A phenylalanine sits midway along a helical stretch of the SH3b domain-containing protein from Leptospira, among leucines and charged side chains, and a group of strands and loops completes the site. The binder is a helical miniprotein of 65 residues. All structures and binding changes described here come from a computational model that judges predicted interfaces, and none is measured.

The target sequence, possibly one domain of the protein, is: MNRIAILLLFALLINCGPEIKTYDGERYGLVTNGVILRKEFEKNSERLRELTKGSIVILLGEVHKKPENNEKVTWYKIKSRSGFTGYAFGDYIKPLSLDIGKNELMLKQNKFEIRLKKQLSNMQKKELILLTNFLWMMLLI

The starting binder is: MSFFEKLYIKYKKDKNSYDAYDVQEKLLDILENHSGELSEEEIELIFKILLENAKKINKFIKENL

Predicted starting complex, target first:
Amino acid sequence: MNRIAILLLFALLINCGPEIKTYDGERYGLVTNGVILRKEFEKNSERLRELTKGSIVILLGEVHKKPENNEKVTWYKIKSRSGFTGYAFGDYIKPLSLDIGKNELMLKQNKFEIRLKKQLSNMQKKELILLTNFLWMMLLI
Amino acid sequence: MSFFEKLYIKYKKDKNSYDAYDVQEKLLDILENHSGELSEEEIELIFKILLENAKKINKFIKENL
């Protein structure tokens, strides 16, 4: 009797917390609105990083909490591109398929690198133009 | 106080608040739209930061793809 009651009470205690799901493989998410990456799945938990709209993150899992004020509450456990792991409020994260997530991450980085290379090239052109103009000034008369 | 010094103070204050991608976007926007307001040293610092962040992001991509 007491052992069975203790086991049943222990089982009830185990089942009272939030529902936590860890993904079997890596999944991607799109940040649809600015969101805070936090240490815990709580709105007052320590802020780790701010993620802006358009950011691509790795989704590691999801946490379903009982509603606060009758609103559904889902948090994603994520890994940011700078390598920080934490929790983000789920309303601002759109899950992506693996193929779409990989392509979007690579596309965003490629676009950034093209823009950076353009700025480097423009700086090198400006330096060459200045040198050329200086040489012409030295050759005048 | 120079234009970049004002942005750098804001960036330094917020650098642990923003992900590396957001730092890249902000600094690249400065190069694209405000380069004429920057000294050579400021431009070189921005490129150094962007290259360091690009290495971090490329490492992240390699390790997670």

The first step applies Y21E/F60W to the binder's second and third helices. The starting design has no reliable pose, so the contacts of Tyr21 and Phe60 are unknown. Together, the edits are predicted to improve binding, and this variant becomes the current lead. Glu21 forms salt bridges with target Arg81 and Lys108 and lies against Phe112. Trp60 rests on target Ile58, Arg81 and Leu105 and hydrogen-bonds to the backbone of Ser80 and Arg81. Charge pairing and a large ring able to donate a hydrogen bond may both help anchor the binder.

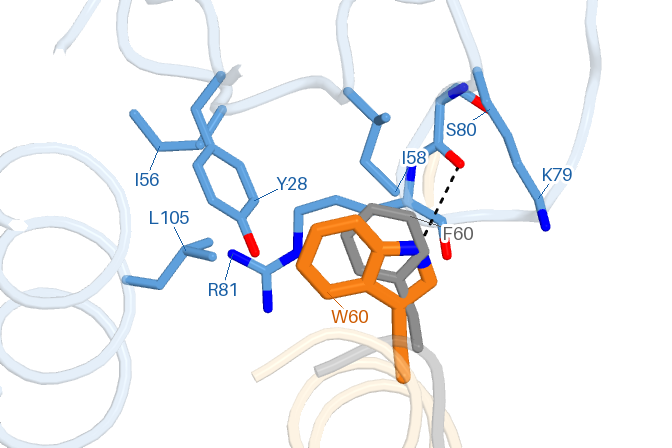
F60W near target Ile58, Ser80, Arg81 and Leu105, with the old side chain gray, the new one orange and target residues blue. Here and below, any dashes link polar atoms that lie close in one sampled model; the text counts only contacts that most of the models share.

Next comes A20P/N58A/L65V. Ala20 grazes target Ser82, Asn58 hydrogen-bonds to Gln109, and the terminal Leu65 touches Tyr28, Lys102 and Leu105. Compared with the current lead, this binder shows a predicted gain in affinity, and the edits are kept. Pro20 packs against target Arg81 and Ser82, while Ala58 gives up the hydrogen bond and Val65 retains only Lys102. Proline may steady the start of the second helix, though its contribution is not isolated.

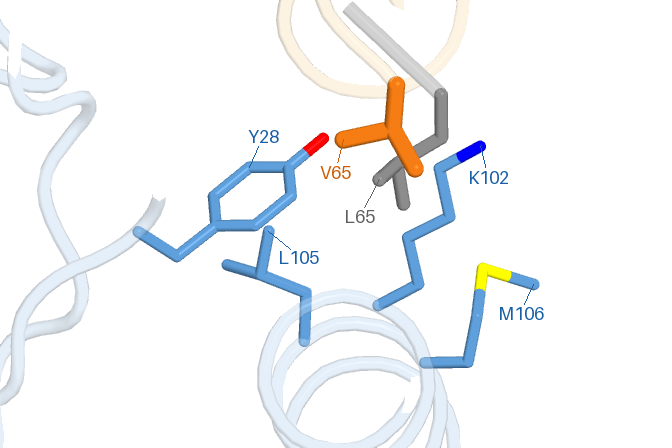
L65V beside target Tyr28, Lys102 and Leu105.

L31V/E32A alters two neighbors on the second helix. Both touch target Gln119, and Glu32 forms a salt bridge with Arg115. Following these edits, the modelled complex is far less stable, and they are discarded. No reliable pose remains. The lost charge pair, or the shorter valine with its poorer helix propensity, could be responsible.

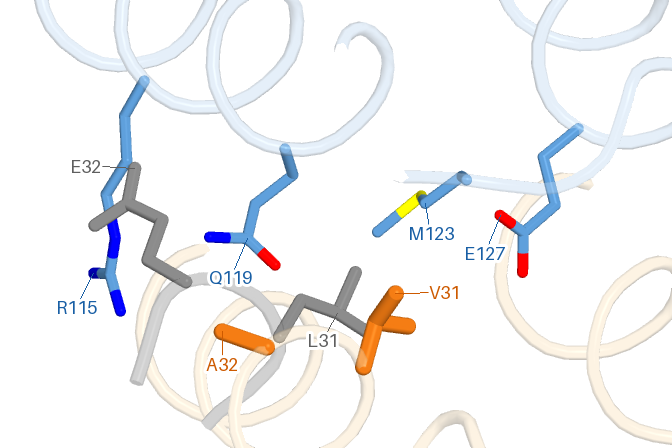
L31V/E32A with target Arg115 and Gln119.

N64Y replaces an asparagine that touches target Ile58 and hydrogen-bonds to Lys79. With this edit, the predicted complex seems more loosely bound, so Asn64 stays. Tyrosine keeps both contacts and adds a backbone hydrogen bond to target Tyr28, while binder Glu21 slips off Phe112. The local contacts do not explain the loss.

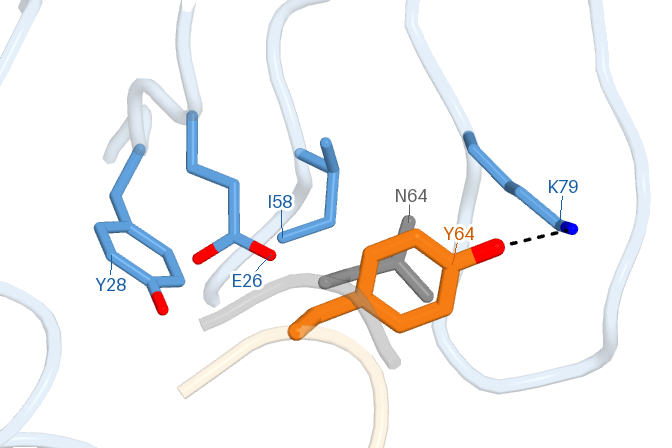
N64Y among target Tyr28, Ile58 and Lys79.

In N16E/I61M, the outgoing Asn16 brushes target Arg49, Ser82 and Phe84, and Ile61 rests on Gln109. Introducing the pair improves predicted binding, and both edits carry forward. The backbone of Glu16 hydrogen-bonds to target Arg49, and Met61 reaches Leu105 and Met106 as well as Gln109. A long, flexible side chain plausibly covers this nonpolar patch better than a branched one.

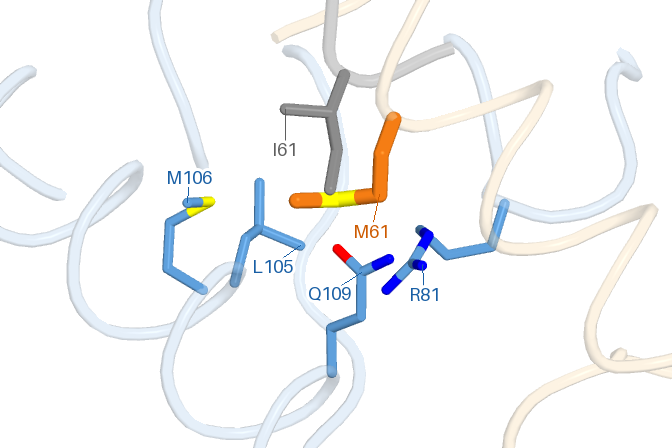
I61M against target Leu105, Met106 and Gln109.

E44D/I57D/N64D puts three aspartates on the third helix. Glu44 has no steady partner, Ile57 skims target Arg81 and Phe112, and Asn64 contacts Ile58 and Lys79. The resulting binder shows a computed loss of affinity and is set aside. Asp44 and Asp57 pair with target Lys125 and Arg81, but Asp64 loses Lys79, and binder Glu21 and Glu25 leave Phe112. New salt bridges may not repay that lost packing, or aspartate's cost within a helix.

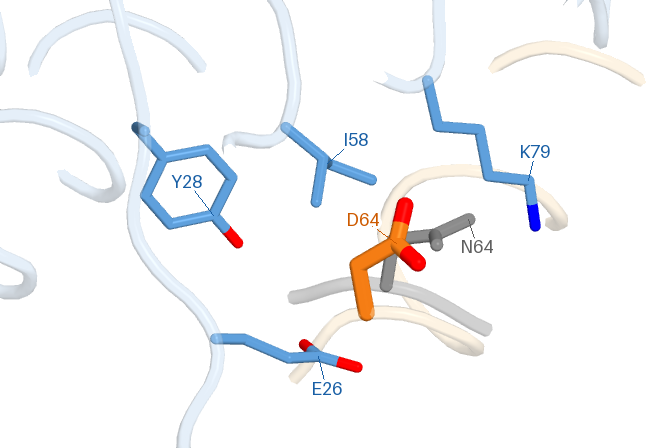
N64D near target Ile58 and Lys79.

E44K reverses the charge of Glu44, which still lacks a lasting target contact. The complex is predicted to be about equally stable, and the current lead stands. Lys44 finds no steady partner either, which probably explains the indifference.

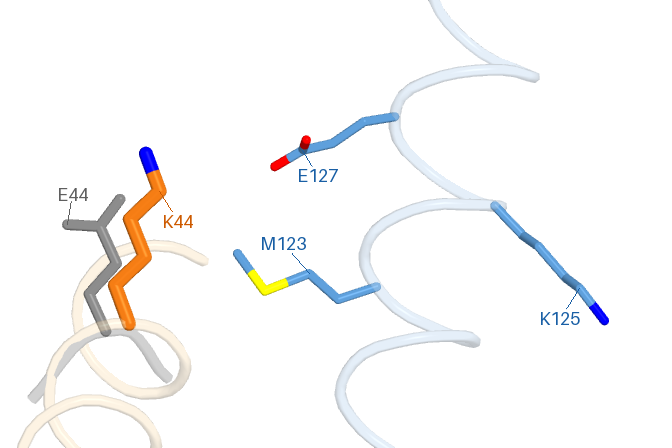
E44K near target Met123, Lys125 and Glu127.

The next step is D19P/F47L. Asp19, in a binder loop, hydrogen-bonds to target Ser55, and Phe47 lies across Leu116, Gln119, Leu120 and Met123. With these edits, the modelled complex seems about as tightly bound, and neither is adopted here. Pro19 loses the hydrogen bond, but binder Glu21 takes it over. Leu47 keeps every partner except Leu116, suggesting that this surface does not require a ring.

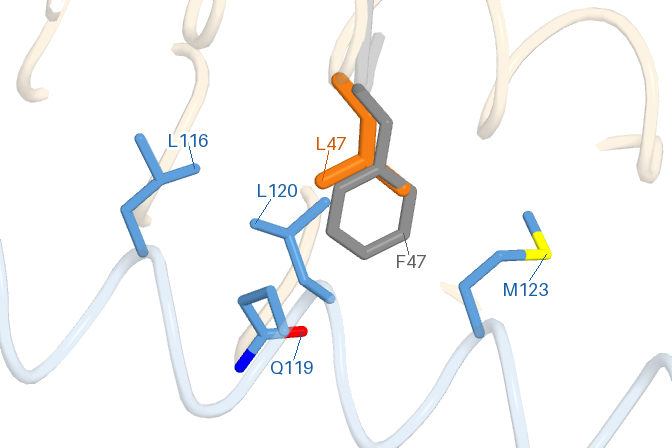
F47L over target Leu116, Gln119, Leu120 and Met123.

L28E/K55N changes Leu28, which nestles against target Phe112, Arg115 and Leu116, and Lys55, which has no steady contact. The pair is predicted to impair binding severely and is rejected. The model no longer places the binder with confidence. Burying a carboxylate against phenylalanine and leucine is the likelier cause, even with an arginine nearby, but the edits are not tested separately.

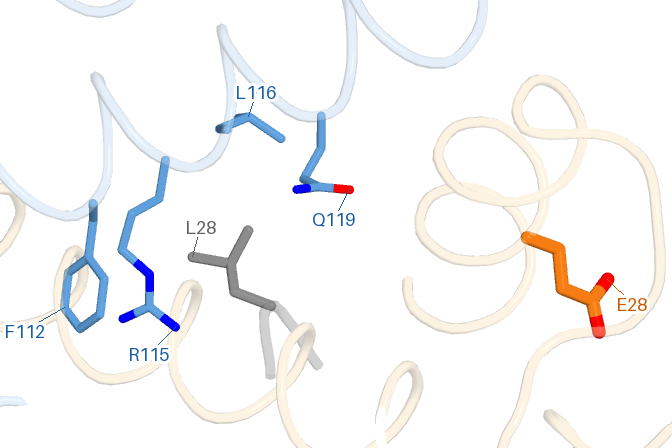
L28E, laid onto the current lead's pose, with target Phe112, Arg115 and Leu116.

In E16K/L51F, Glu16 starts with a backbone hydrogen bond to target Arg49, and Leu51 only just reaches Leu116. Relative to the current lead, the variant shows essentially no change in predicted affinity and is not retained. Phe51 sits more fully on target Leu116, while Lys16 loses the hydrogen bond. The two effects may cancel, or both may be small.

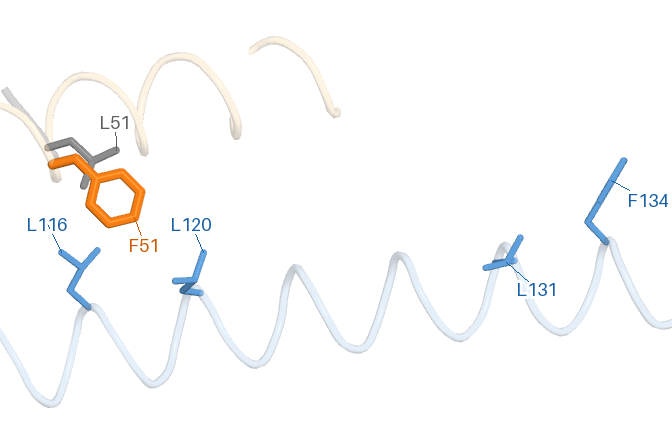
L51F near target Leu116, Leu120 and Phe134.

Q24M/E40Q/W60Y follows. Gln24 touches target Phe112, Glu40 has no steady partner, and Trp60 contacts Ile58, Ser80, Arg81 and Leu105. After these edits, the computed complex is less stable, and the current lead is unchanged. Met24 stays on Phe112 and Gln40 hydrogen-bonds to target Glu127, but Tyr60 touches only Lys79 and the pose shifts. Tyrosine may be unable to reproduce the indole's fit, although the other edits could contribute.

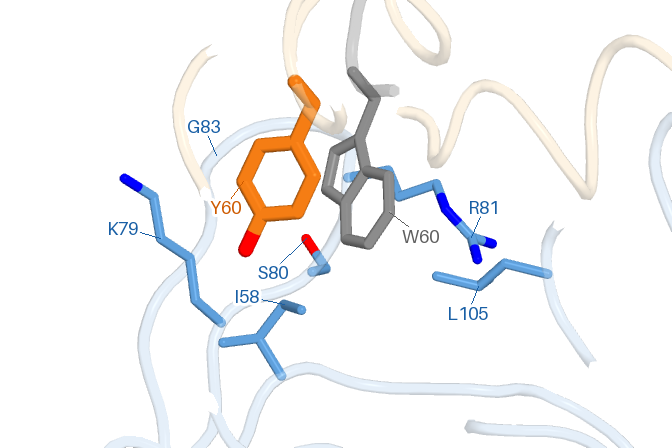
W60Y among target Ile58, Lys79, Ser80, Arg81 and Leu105.

E32N/L50F/A58S involves Glu32, paired with target Arg115, Leu50, resting on Leu116, and Ala58, grazing Gln109. With all three edits, the predicted complex seems far more loosely bound, and they are dropped. No dependable pose emerges. Both variants that remove Glu32 thus fare badly, which points to its salt bridge, but crowding by Phe50 is another possible cause.

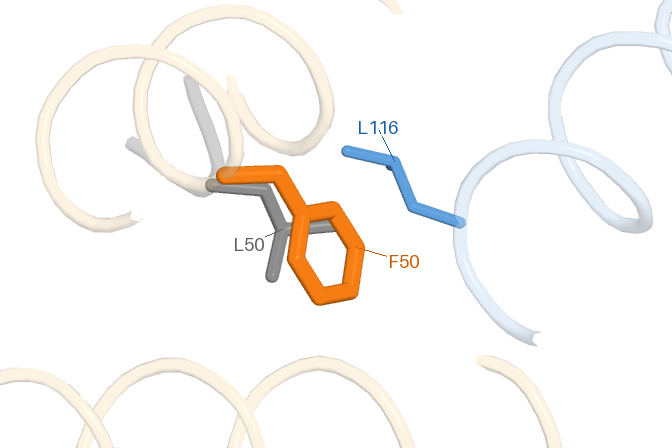
L50F, laid onto the current lead's pose, beside target Leu116.

S17Q/F47L/I57S revisits Phe47 and its patch around target Leu120. The backbone of Ser17 hydrogen-bonds to target Arg49, and Ile57 lightly touches Arg81 and Phe112. This combination improves binding in the model and becomes the current lead. Gln17 bonds to target Glu50 both backbone to backbone and through a further hydrogen bond, and Ser57 bonds to Arg81 and Gln109. Binder Asp19 gains bonds to Ser80 and Ser82, while Leu47 again gives up only Leu116. The wider polar network is a plausible source of the gain.

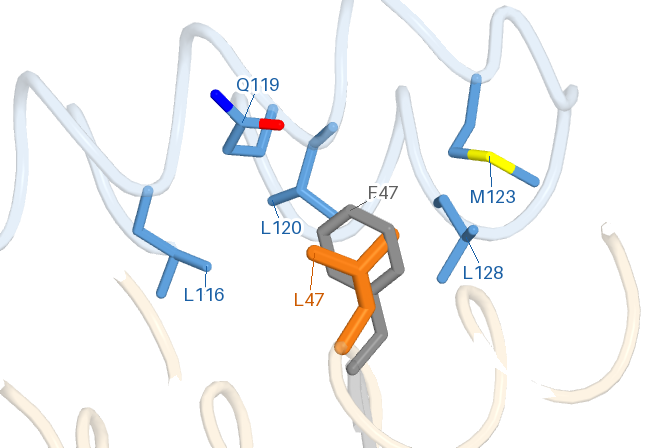
F47L with target Leu116, Gln119, Leu120 and Met123.

L47M/L50I exchanges nonpolar residues, with Leu47 on target Gln119, Leu120 and Met123, and Leu50 on Leu116. The binder carrying both shows no appreciable change in computed affinity, so the leucines remain. Met47 adds target Leu116, and Ile50 keeps it. This surface apparently accepts several hydrophobic shapes.

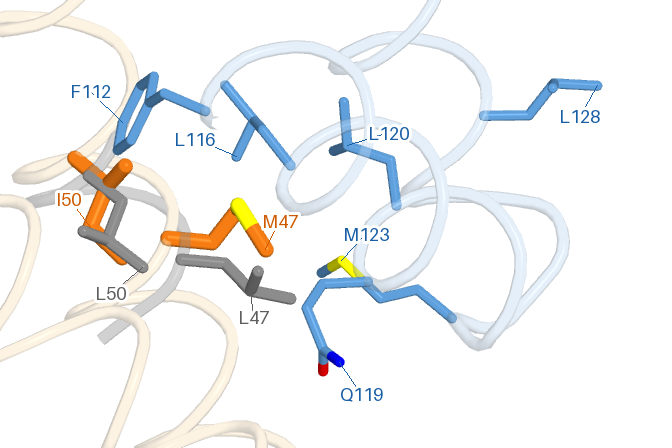
L47M/L50I facing target Leu116, Gln119, Leu120 and Met123.

Q24A trims a glutamine that lies against target Phe112. Following this single edit, the complex is predicted to be more stable, and Ala24 joins the current lead. Alanine still touches the ring, and binder Asp22 gains a hydrogen bond to target Ser55, though some packing along the third helix is lost. A small, helix-favoring residue may let the second helix settle without burying a polar amide.

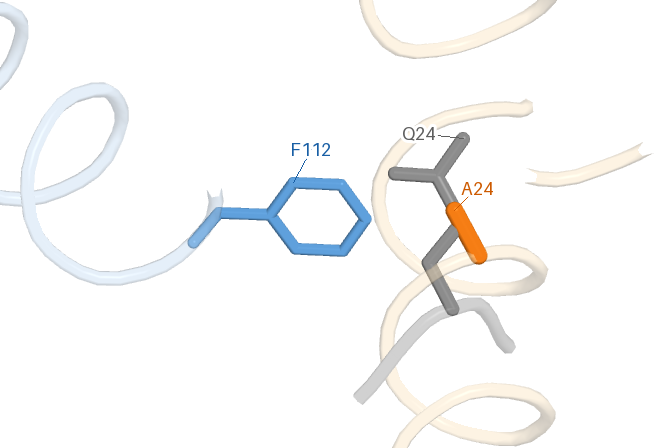
Q24A against target Phe112.

E44K/S57D alters Glu44, which now touches target Met123 close to the like-charged Glu127, and Ser57, bonded to Arg81 and Gln109. The modelled complex seems just as tightly bound, and the edits are not kept. Lys44 pairs with target Glu127 and Asp57 with Arg81, while binder Trp60 loses Leu105. Such salt bridges may yield little once the cost of shedding water is paid.

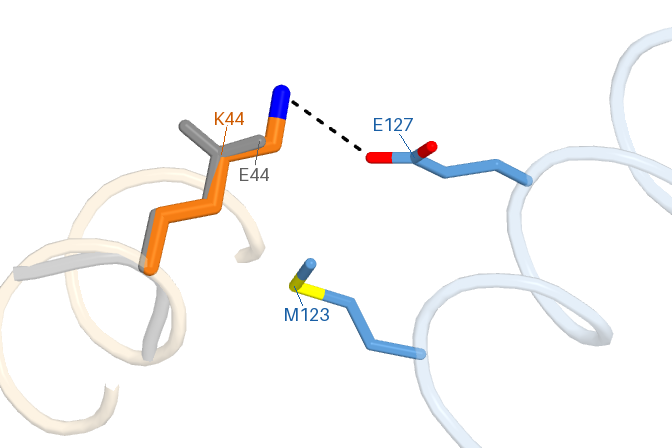
E44K beside target Met123 and Glu127.

In Q17I/A54S/S57D, Gln17 begins bonded to target Glu50, Ala54 skims Gln109, Phe112 and Leu116, and Ser57 bonds to Arg81 and Gln109. These edits have no clear effect on predicted binding and are left out. Ile17 keeps the backbone pairing with Glu50, Ser54 makes only glancing contacts, and Asp57 again pairs with Arg81. The backbone at position 17 may matter more than its side chain.

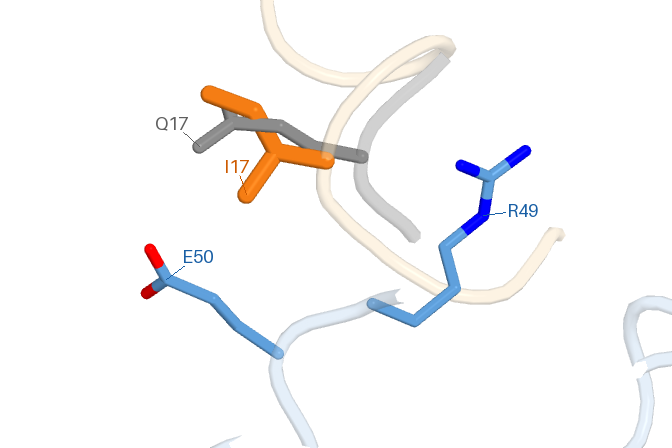
Q17I near target Arg49 and Glu50.

Q17I/E44K combines edits at Gln17, bonded to target Glu50, and Glu44, near Glu127. Against the current lead, this binder shows about the same predicted affinity and is not adopted. Ile17 preserves the backbone bond and Lys44 forms its salt bridge, again without evident benefit.

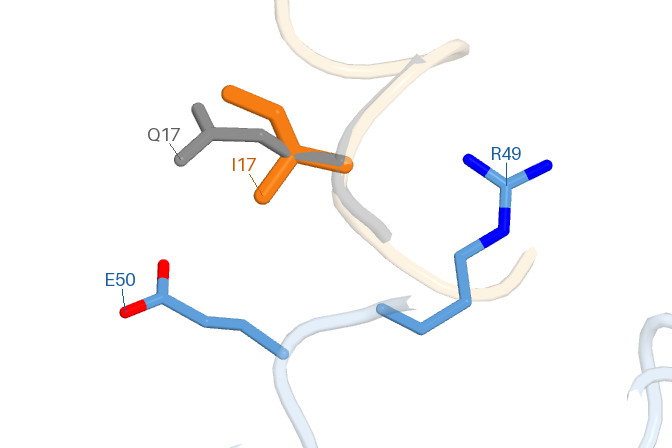
Q17I alongside target Arg49 and Glu50.

The best design is therefore the one completed by Q24A, also carrying N16E/S17Q/A20P/Y21E/F47L/I57S/N58A/F60W/I61M/L65V. Its interface is modelled with confidence, and its predicted binding is far better than that of the start.

Its sequence is: MSFFEKLYIKYKKDKEQYDPEDVAEKLLDILENHSGELSEEEIELILKILLENAKKSAKWMKENV

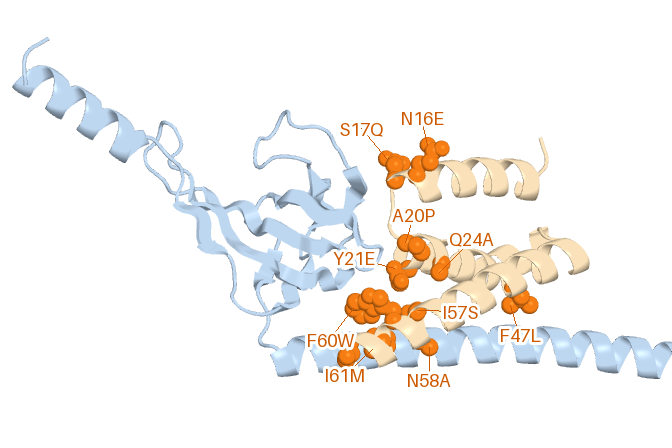
The final complex, with the target pale blue, the binder pale orange and side chains that differ from the start as orange spheres.

The predictions favor a binder that covers the target's helical face with nonpolar side chains. A small alanine at binder position 24 and a leucine at 28 meet Phe112, while leucines at 31, 47, 50 and 51 cover the stretch from Leu116 to Met123, with some freedom of shape at the last three. Tryptophan at 60 spans target Ile58, Arg81 and Leu105, and methionine at 61 reaches Met106.

Around this core, the predictions favor acidic residues facing the target's arginines: binder Glu21 at Arg81, and Glu25, Asp29 and Glu32 at Arg115. The backbone of binder residues 15 to 17 meets target Arg49 and Glu50, while charge at position 44 seems to matter little. The changes to avoid are tyrosine at 64 and, judging only from combined edits, a charge at 28, removal of Glu32 and a smaller ring at 60.